The target is a bacterial ArsR family transcriptional regulator.

Target sequence: MPDSTDITAQSLQLFLSFARDAPNWSGEPLVCGLGAEGRGNLTQLKRAGLLRTFDYDGDTFVQFTPAGIELAAQHGITLRDTR

Starting antibody Fv: VH: QVQLQQSGPRLVRPSQTLSLTCAISGDSVTKKFEYWNWIRQSPSRGLEWLGYTYYDSRWHNDYAVSVKSRITVNPDTSRNQFTLQLNSVTPEDTALYYCARSLLSGKIGYWGQGTLVTVSS VL: QSALTQPASVSGSPGQSITISCTGTSSDIGFRNFVSWYQQHPDKAPKVLLYYVSKRHSGVSSRFSGSKSGNTASLTISGLQAEDQADYHCSSVARNTGYVFGGGTKLTVL

Every structure and every change in binding described here was predicted by a computational model, not measured.

## Round 1: heavy E34Y/K107Y

Heavy E34Y/K107Y (numbered sequentially along the chain) was predicted to weaken binding relative to the starting template. Tyrosines replaced an acid in CDR-H1 and a base in CDR-H3, trading charges for bulky rings. Neither design could be placed reliably on the target, so no contact explained the result, and the start remained the template.

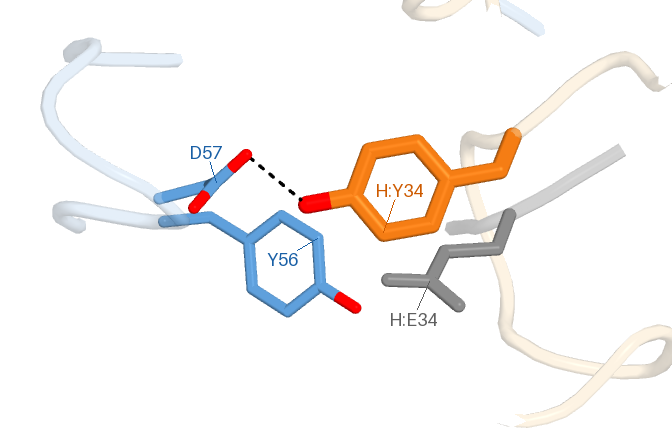
Heavy E34Y with target Tyr56 and Asp57, showing the old side chain in gray, the new one in orange and target residues in blue. Here and below, any dashes link polar atoms that lie close in one sampled model; the description keeps to bonds found in a majority of the models.

## Round 2: heavy Y54W, light Y51H

With heavy Y54W and light Y51H, the antibody was expected to be a weaker binder. One swap enlarged a CDR-H2 ring, the other shrank a framework ring, and both removed a hydroxyl. The binding geometry stayed uncertain, and neither was kept.

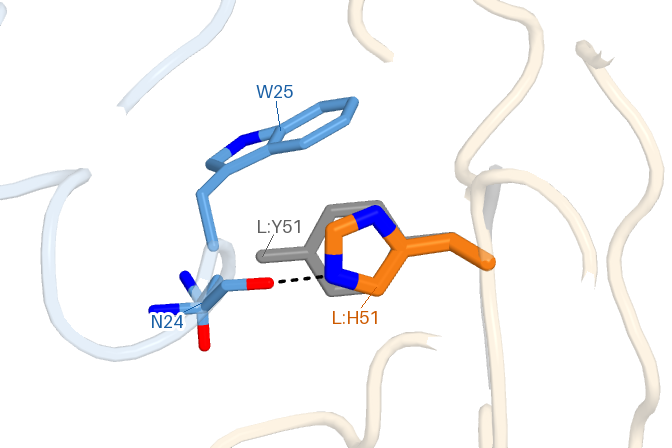
Light Y51H with target Asn24 and Trp25, the old binder overlaid on the new pose.

## Round 3: light Y52D

Light Y52D made the design less likely to bind, by the model. A short, charged side chain replaced a broad ring in CDR-L2. Losing that surface may have mattered, though there was no trustworthy complex to check this against. The template kept its tyrosine.

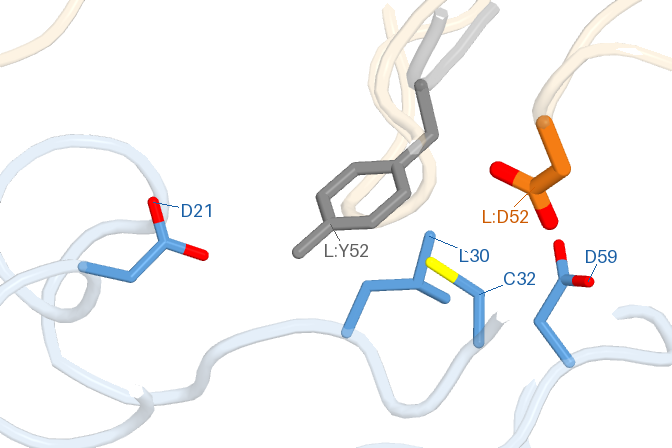
Light Y52D with target Asp21, Leu30, Cys32 and Asp59.

## Round 4: heavy F33N/L104F

The pair heavy F33N/L104F was predicted to weaken binding. CDR-H1 gave up an aromatic ring for a small amide, while CDR-H3 gained a ring. With the antibody's placement unresolved, neither swap could be singled out, and both were dropped.

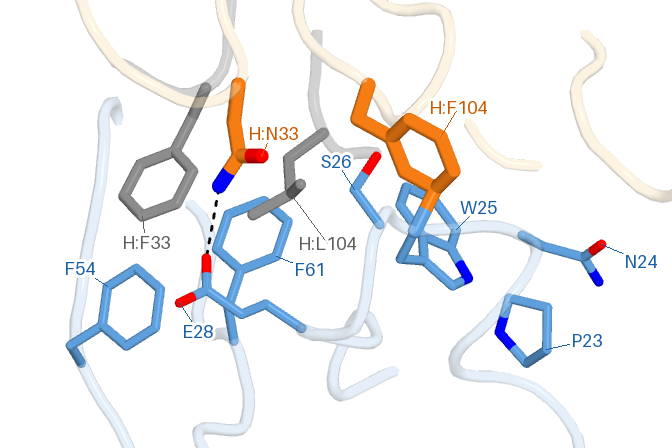
Heavy F33N/L104F with target residues including Trp25, Glu28, Phe54 and Phe61.

## Round 5: heavy Y35T/L103Y

Heavy Y35T/L103Y gave what was expected to be a weaker binder. A small, branched threonine replaced a CDR-H1 tyrosine, and a CDR-H3 leucine became larger and more polar. There were no dependable contacts to interpret, and the template stood.

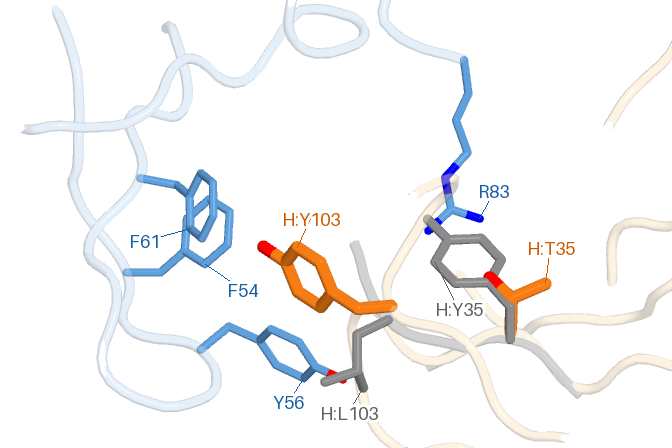
Heavy Y35T/L103Y with target Phe54, Tyr56, Phe61 and Arg83, the old binder overlaid on the new pose.

## Round 6: heavy F33I, light K55H

Combining heavy F33I with light K55H left the antibody less likely to bind, by the model. Isoleucine kept the CDR-H1 position hydrophobic but lacked a flat ring, and histidine removed most of a positive charge in CDR-L2. The complex was again too uncertain to show a cause, and the pair was discarded.

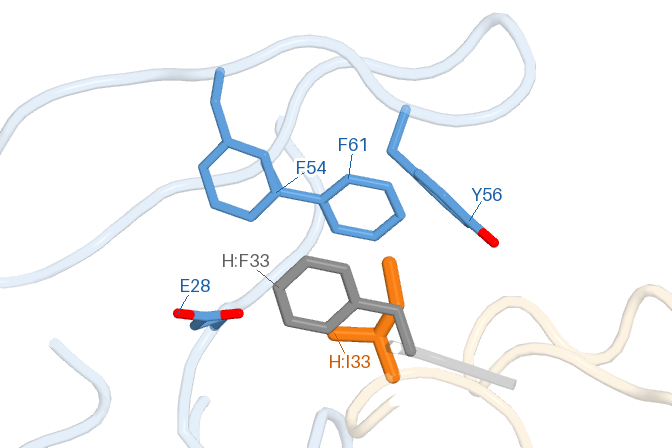
Heavy F33I with target Glu28, Phe54, Tyr56 and Phe61.

## Round 7: light N96Y/Y99E

In CDR-L3, light N96Y/Y99E was predicted to weaken binding. The loop gained a ring at one position and exchanged a ring for a negative charge at another. No reliable arrangement on the target emerged, and the start remained the template.

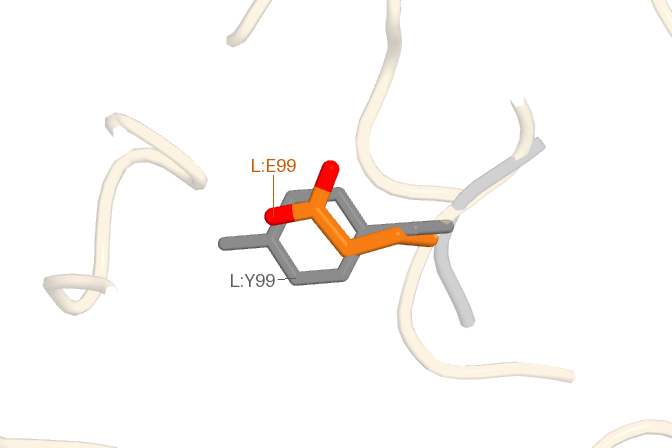
Light Y99E, with the old binder overlaid on the new pose and no target residue near enough to draw.

## Round 8: heavy F33Y, light T97S

With heavy F33Y and light T97S, the antibody was expected to be a stronger binder. It now settled into a defined position, with heavy Tyr33 resting against Phe54 and Tyr56 on a target strand. Light Ser97, in CDR-L3, made no consistent contact.

Tyrosine keeps a ring suited to such aromatic neighbors and adds a polar tip. That made it the likelier contributor, although this round did not separate the swaps. Both entered the template.

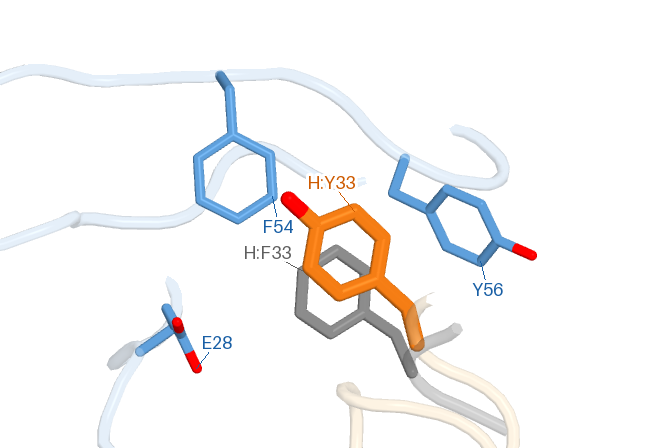
Heavy F33Y with target Glu28, Phe54 and Tyr56.

## Round 9: light F31A/Y99F

Light F31A/Y99F made the design more likely to bind, by the model. In CDR-L1, light Phe31 had only grazed target Arg20, and alanine similarly brushed target Asp21. Light Phe99 lay against target Trp25 just as the tyrosine had, suggesting that the ring was sufficient there.

Nearby, light Arg32 lost its packing against target Asp21. These contacts did not readily explain the gain, but both swaps were carried forward.

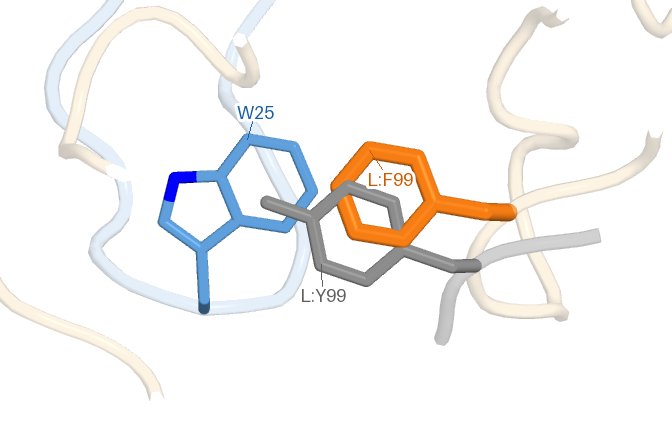
Light Y99F with target Trp25.

## Round 10: light F34Y

The single swap light F34Y was predicted to strengthen binding greatly. The CDR-L1 phenylalanine had nestled against target Asp21, Pro23 and Trp25. Tyrosine preserved that fit and added hydrogen bonds to target Asp21 and the Leu30 backbone. Its hydroxyl can both donate and accept, which probably suited the polar edge of this site.

Elsewhere, heavy Tyr33 gained a hydrogen bond to target Glu28, as did heavy Tyr35 to the target Trp25 backbone. Light Arg32 regained contact with target Asp21, while light Tyr52 lost its own bond to the Leu30 backbone. This variant became the template.

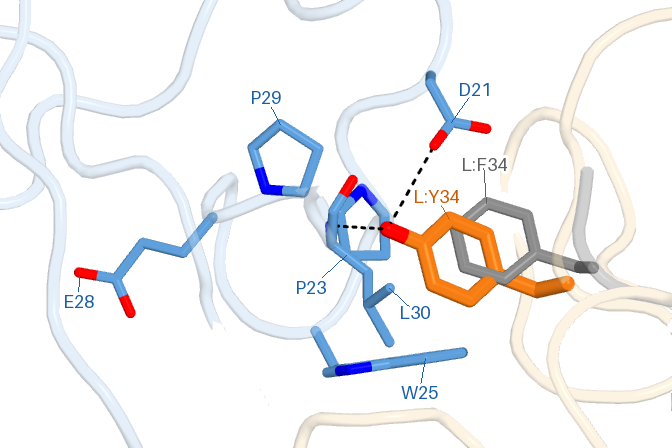
Light F34Y with target residues including Asp21, Pro23, Trp25 and Leu30.

## Round 11: light R32S/N96D

The light R32S/N96D variant was expected to be a weaker binder. Light Arg32 had stretched along target Asp21, hydrogen bonding to the Ala22 backbone and Asn24. Serine merely rested against Asn24, and light Asp96 lost the asparagine's faint contact with that same target residue.

Other contacts shifted both ways, including a new bond from the light Ala31 backbone to target Asn24. Losing arginine's reach was a plausible cause, though the added acid could also have contributed. Neither swap was kept.

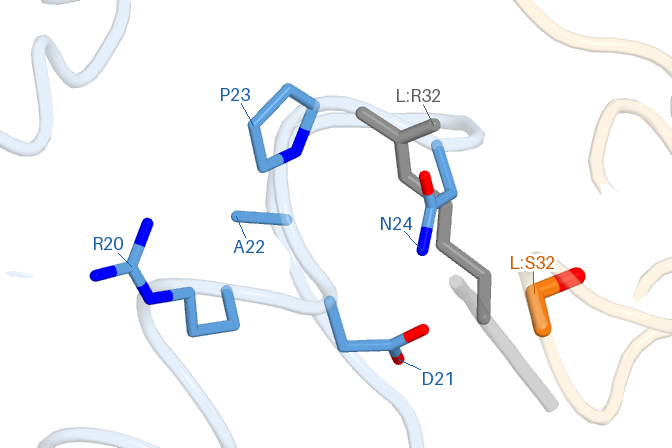
Light R32S with the target stretch from Arg20 to Asn24.

## Round 12: heavy Y33L/S105V

After heavy Y33L/S105V, the antibody was far less likely to bind, by the model. Heavy Tyr33 had engaged target Glu28, Phe54 and Tyr56, while heavy Ser105 in CDR-H3 had sat against target Phe61. With aliphatic side chains at both positions, the complex could no longer be predicted reliably. The missing ring, the bulkier valine or both may have been responsible, and the template was unchanged.

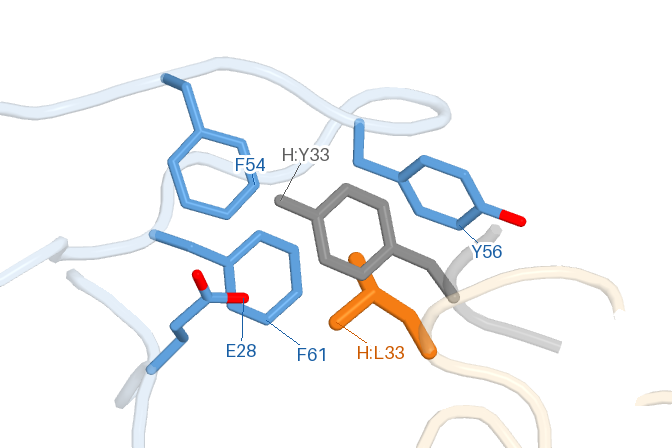
Heavy Y33L with target Glu28, Phe54, Tyr56 and Phe61.

## Round 13: heavy E34W/Y54V

Heavy E34W/Y54V was predicted to weaken binding sharply. Where heavy Glu34 had only skimmed target Tyr56, tryptophan pressed against it and formed a hydrogen bond. However, heavy Tyr54 had bonded to the target's Trp25 backbone and Arg80, and the short, nonpolar valine made no lasting contact. Light Lys55 also came away from target Leu30.

The lost CDR-H2 bonds probably outweighed anything the tryptophan added, and the pair was dropped.

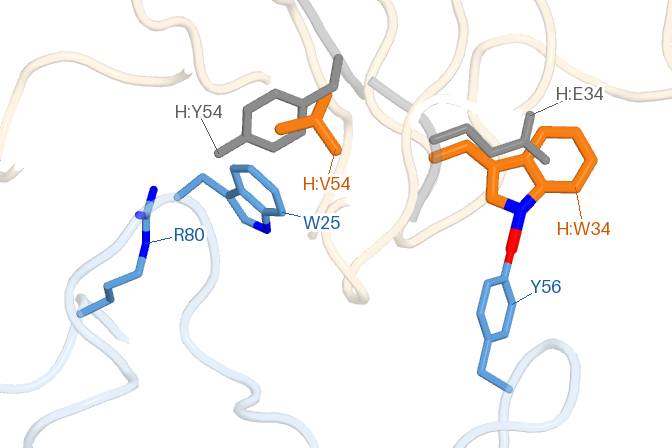
Heavy E34W/Y54V with target Trp25, Tyr56 and Arg80.

## Round 14: heavy Y35R/S105R

Carrying heavy Y35R/S105R, the design was expected to be a much weaker binder. Heavy Tyr35 had held target Trp25 through ring contact and a bond to its backbone, and arginine kept neither. At heavy position 105, contact moved from target Phe61 to Trp25.

The whole antibody shifted, separating heavy Tyr52 from target Trp25 and costing heavy Leu104 its bond to Trp25 and its contact with Phe54. Long, charged side chains seemed poorly suited to this aromatic patch, and the template stood.

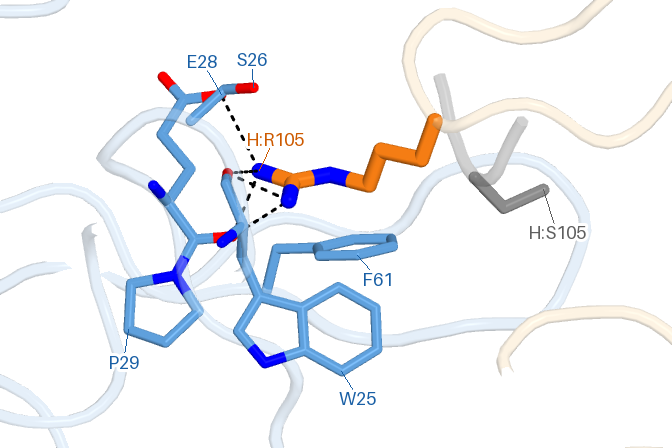
Heavy S105R with target residues including Trp25, Glu28 and Phe61, the old binder overlaid on the new pose.

## Round 15: light N33P/Y52W

Light N33P/Y52W left the antibody far less likely to bind, by the model. Both original residues had hydrogen bonded to target Asp21, light Asn33 through its backbone. Proline, which has no backbone NH to donate, only leaned against the acid. Light Trp52 still covered target Leu30 and Cys32 but lost Asp21 altogether.

Some heavy chain contacts changed too, but depriving Asp21 of polar partners was the simplest likely cause. Both swaps were discarded.

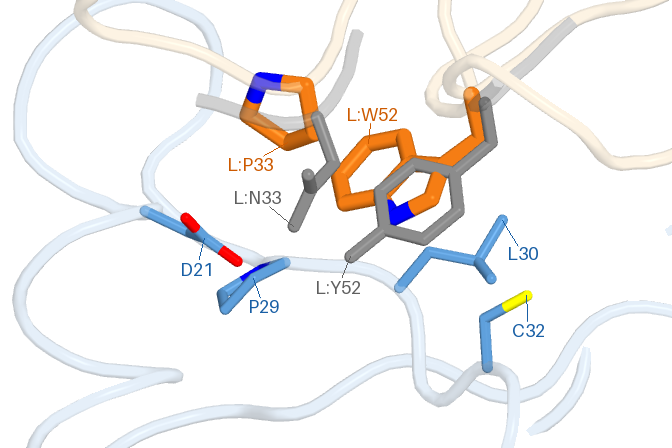
Light N33P/Y52W with target Asp21, Pro29, Leu30 and Cys32.

## Round 16: heavy L104G

Heavy L104G was predicted to leave binding about the same. Glycine gave up the leucine's contacts with target Phe54, Tyr56 and Phe61 but retained its backbone hydrogen bond to target Trp25. Heavy Glu34 gained contact with target Tyr56, while heavy Tyr33 and Tyr35 lost their hydrogen bonds.

The contacts did not fully explain this tolerance, though the backbone may have mattered more here than the side chain. The template kept leucine.

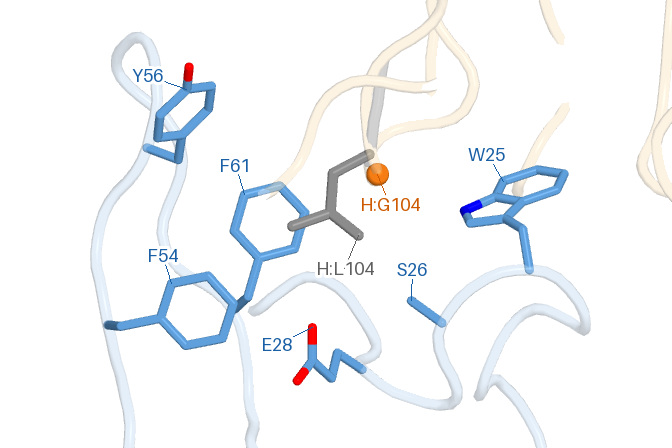
Heavy L104G with target residues including Trp25, Phe54, Tyr56 and Phe61.

## Round 17: heavy S105Y, light R95H

Pairing heavy S105Y with light R95H gave what was expected to be a far weaker binder. Heavy Tyr105 stayed against target Phe61 and added a hydrogen bond to target Asp59. In CDR-L3, however, the light Arg95 backbone had bonded to target Asn24, which histidine scarcely reached.

Light Arg32 also lost its hold on target Asp21 and Ala22, and heavy Tyr33 its bond to target Glu28. Either swap could have unsettled the interface, and neither was kept.

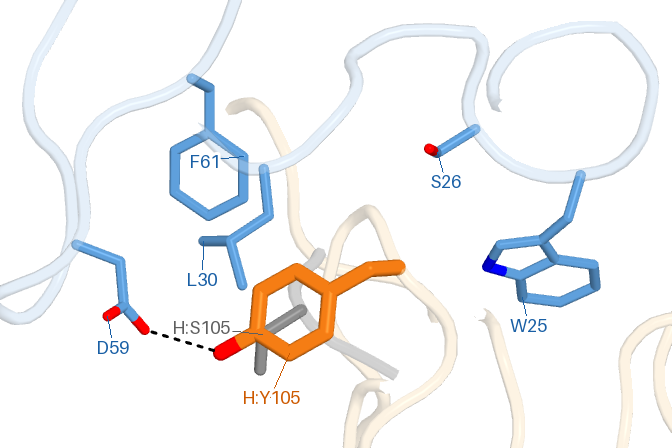
Heavy S105Y with target residues including Trp25, Asp59 and Phe61.

## Round 18: light S97T

With light S97T, the antibody was about as likely to bind as the template, by the model. Both residues bonded to target Asn24 through the backbone, so the extra methyl probably mattered little. Heavy Tyr33 lost its bond to target Glu28 without evident cost.

Because this reversed one swap from round 8, it pointed to heavy F33Y as the source of that gain, albeit in a changed background. Serine stayed in the template.

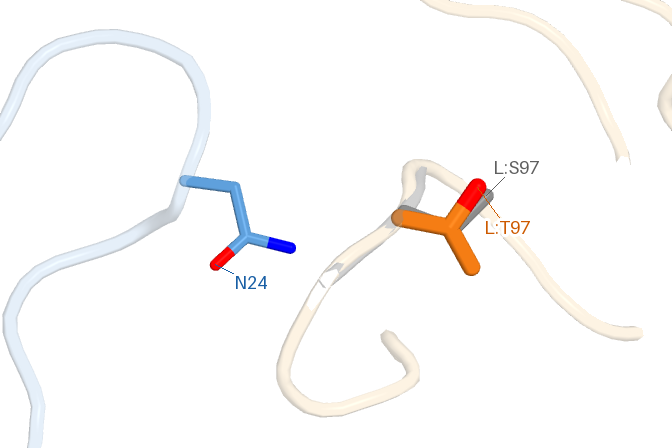
Light S97T with target Asn24.

## The best design

The round 10 template ranked best and was expected to be a far stronger binder than the start. It carried heavy F33Y and light F31A/F34Y/T97S/Y99F.

Final sequences: VH: QVQLQQSGPRLVRPSQTLSLTCAISGDSVTKKYEYWNWIRQSPSRGLEWLGYTYYDSRWHNDYAVSVKSRITVNPDTSRNQFTLQLNSVTPEDTALYYCARSLLSGKIGYWGQGTLVTVSS VL: QSALTQPASVSGSPGQSITISCTGTSSDIGARNYVSWYQQHPDKAPKVLLYYVSKRHSGVSSRFSGSKSGNTASLTISGLQAEDQADYHCSSVARNSGFVFGGGTKLTVL

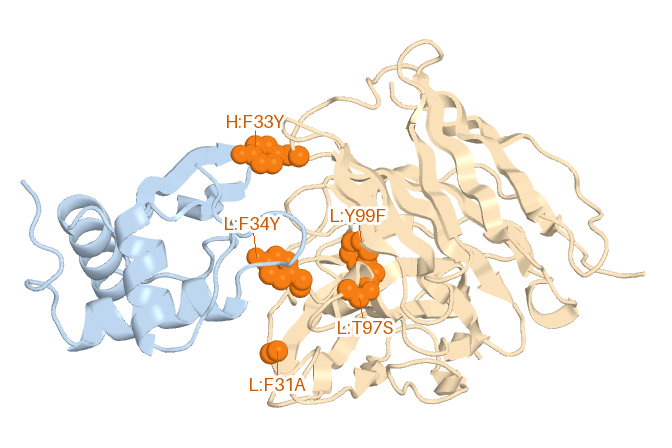
The whole final complex, with the target in pale blue, the antibody in pale orange and side chains that differ from the start as orange spheres.

## What this target wants

The predictions favored aromatic rings around target Trp25, supplied by heavy Tyr35 and Tyr52 and light Tyr34 and Phe99. Tyrosine suited places where a polar partner lay within reach, most clearly light position 34. Light Tyr52 likewise bonded to target Asp21, and heavy Tyr54 linked the target's Trp25 backbone and Arg80. Against target Phe54 and Tyr56, designs with tyrosine at heavy position 33 fared best, although its bond to Glu28 appeared dispensable.

Around that core, the favored design held the target stretch from Asp21 to Asn24 with the long light Arg32 and backbone bonds from CDR-L1 and CDR-L3. Heavy Lys107 and light Lys55 formed salt bridges with target Asp57 and Asp59, respectively. Heavy position 104 tolerated glycine and light position 97 threonine, each keeping its backbone bond.

The predictions argued against enlarging heavy Ser105, removing the rings at heavy positions 33, 35 and 54, or taking hydrogen bond partners from target Asp21, though those warnings came from paired swaps. They favored keeping the existing ring contacts and adding a hydroxyl where the target could pair with it.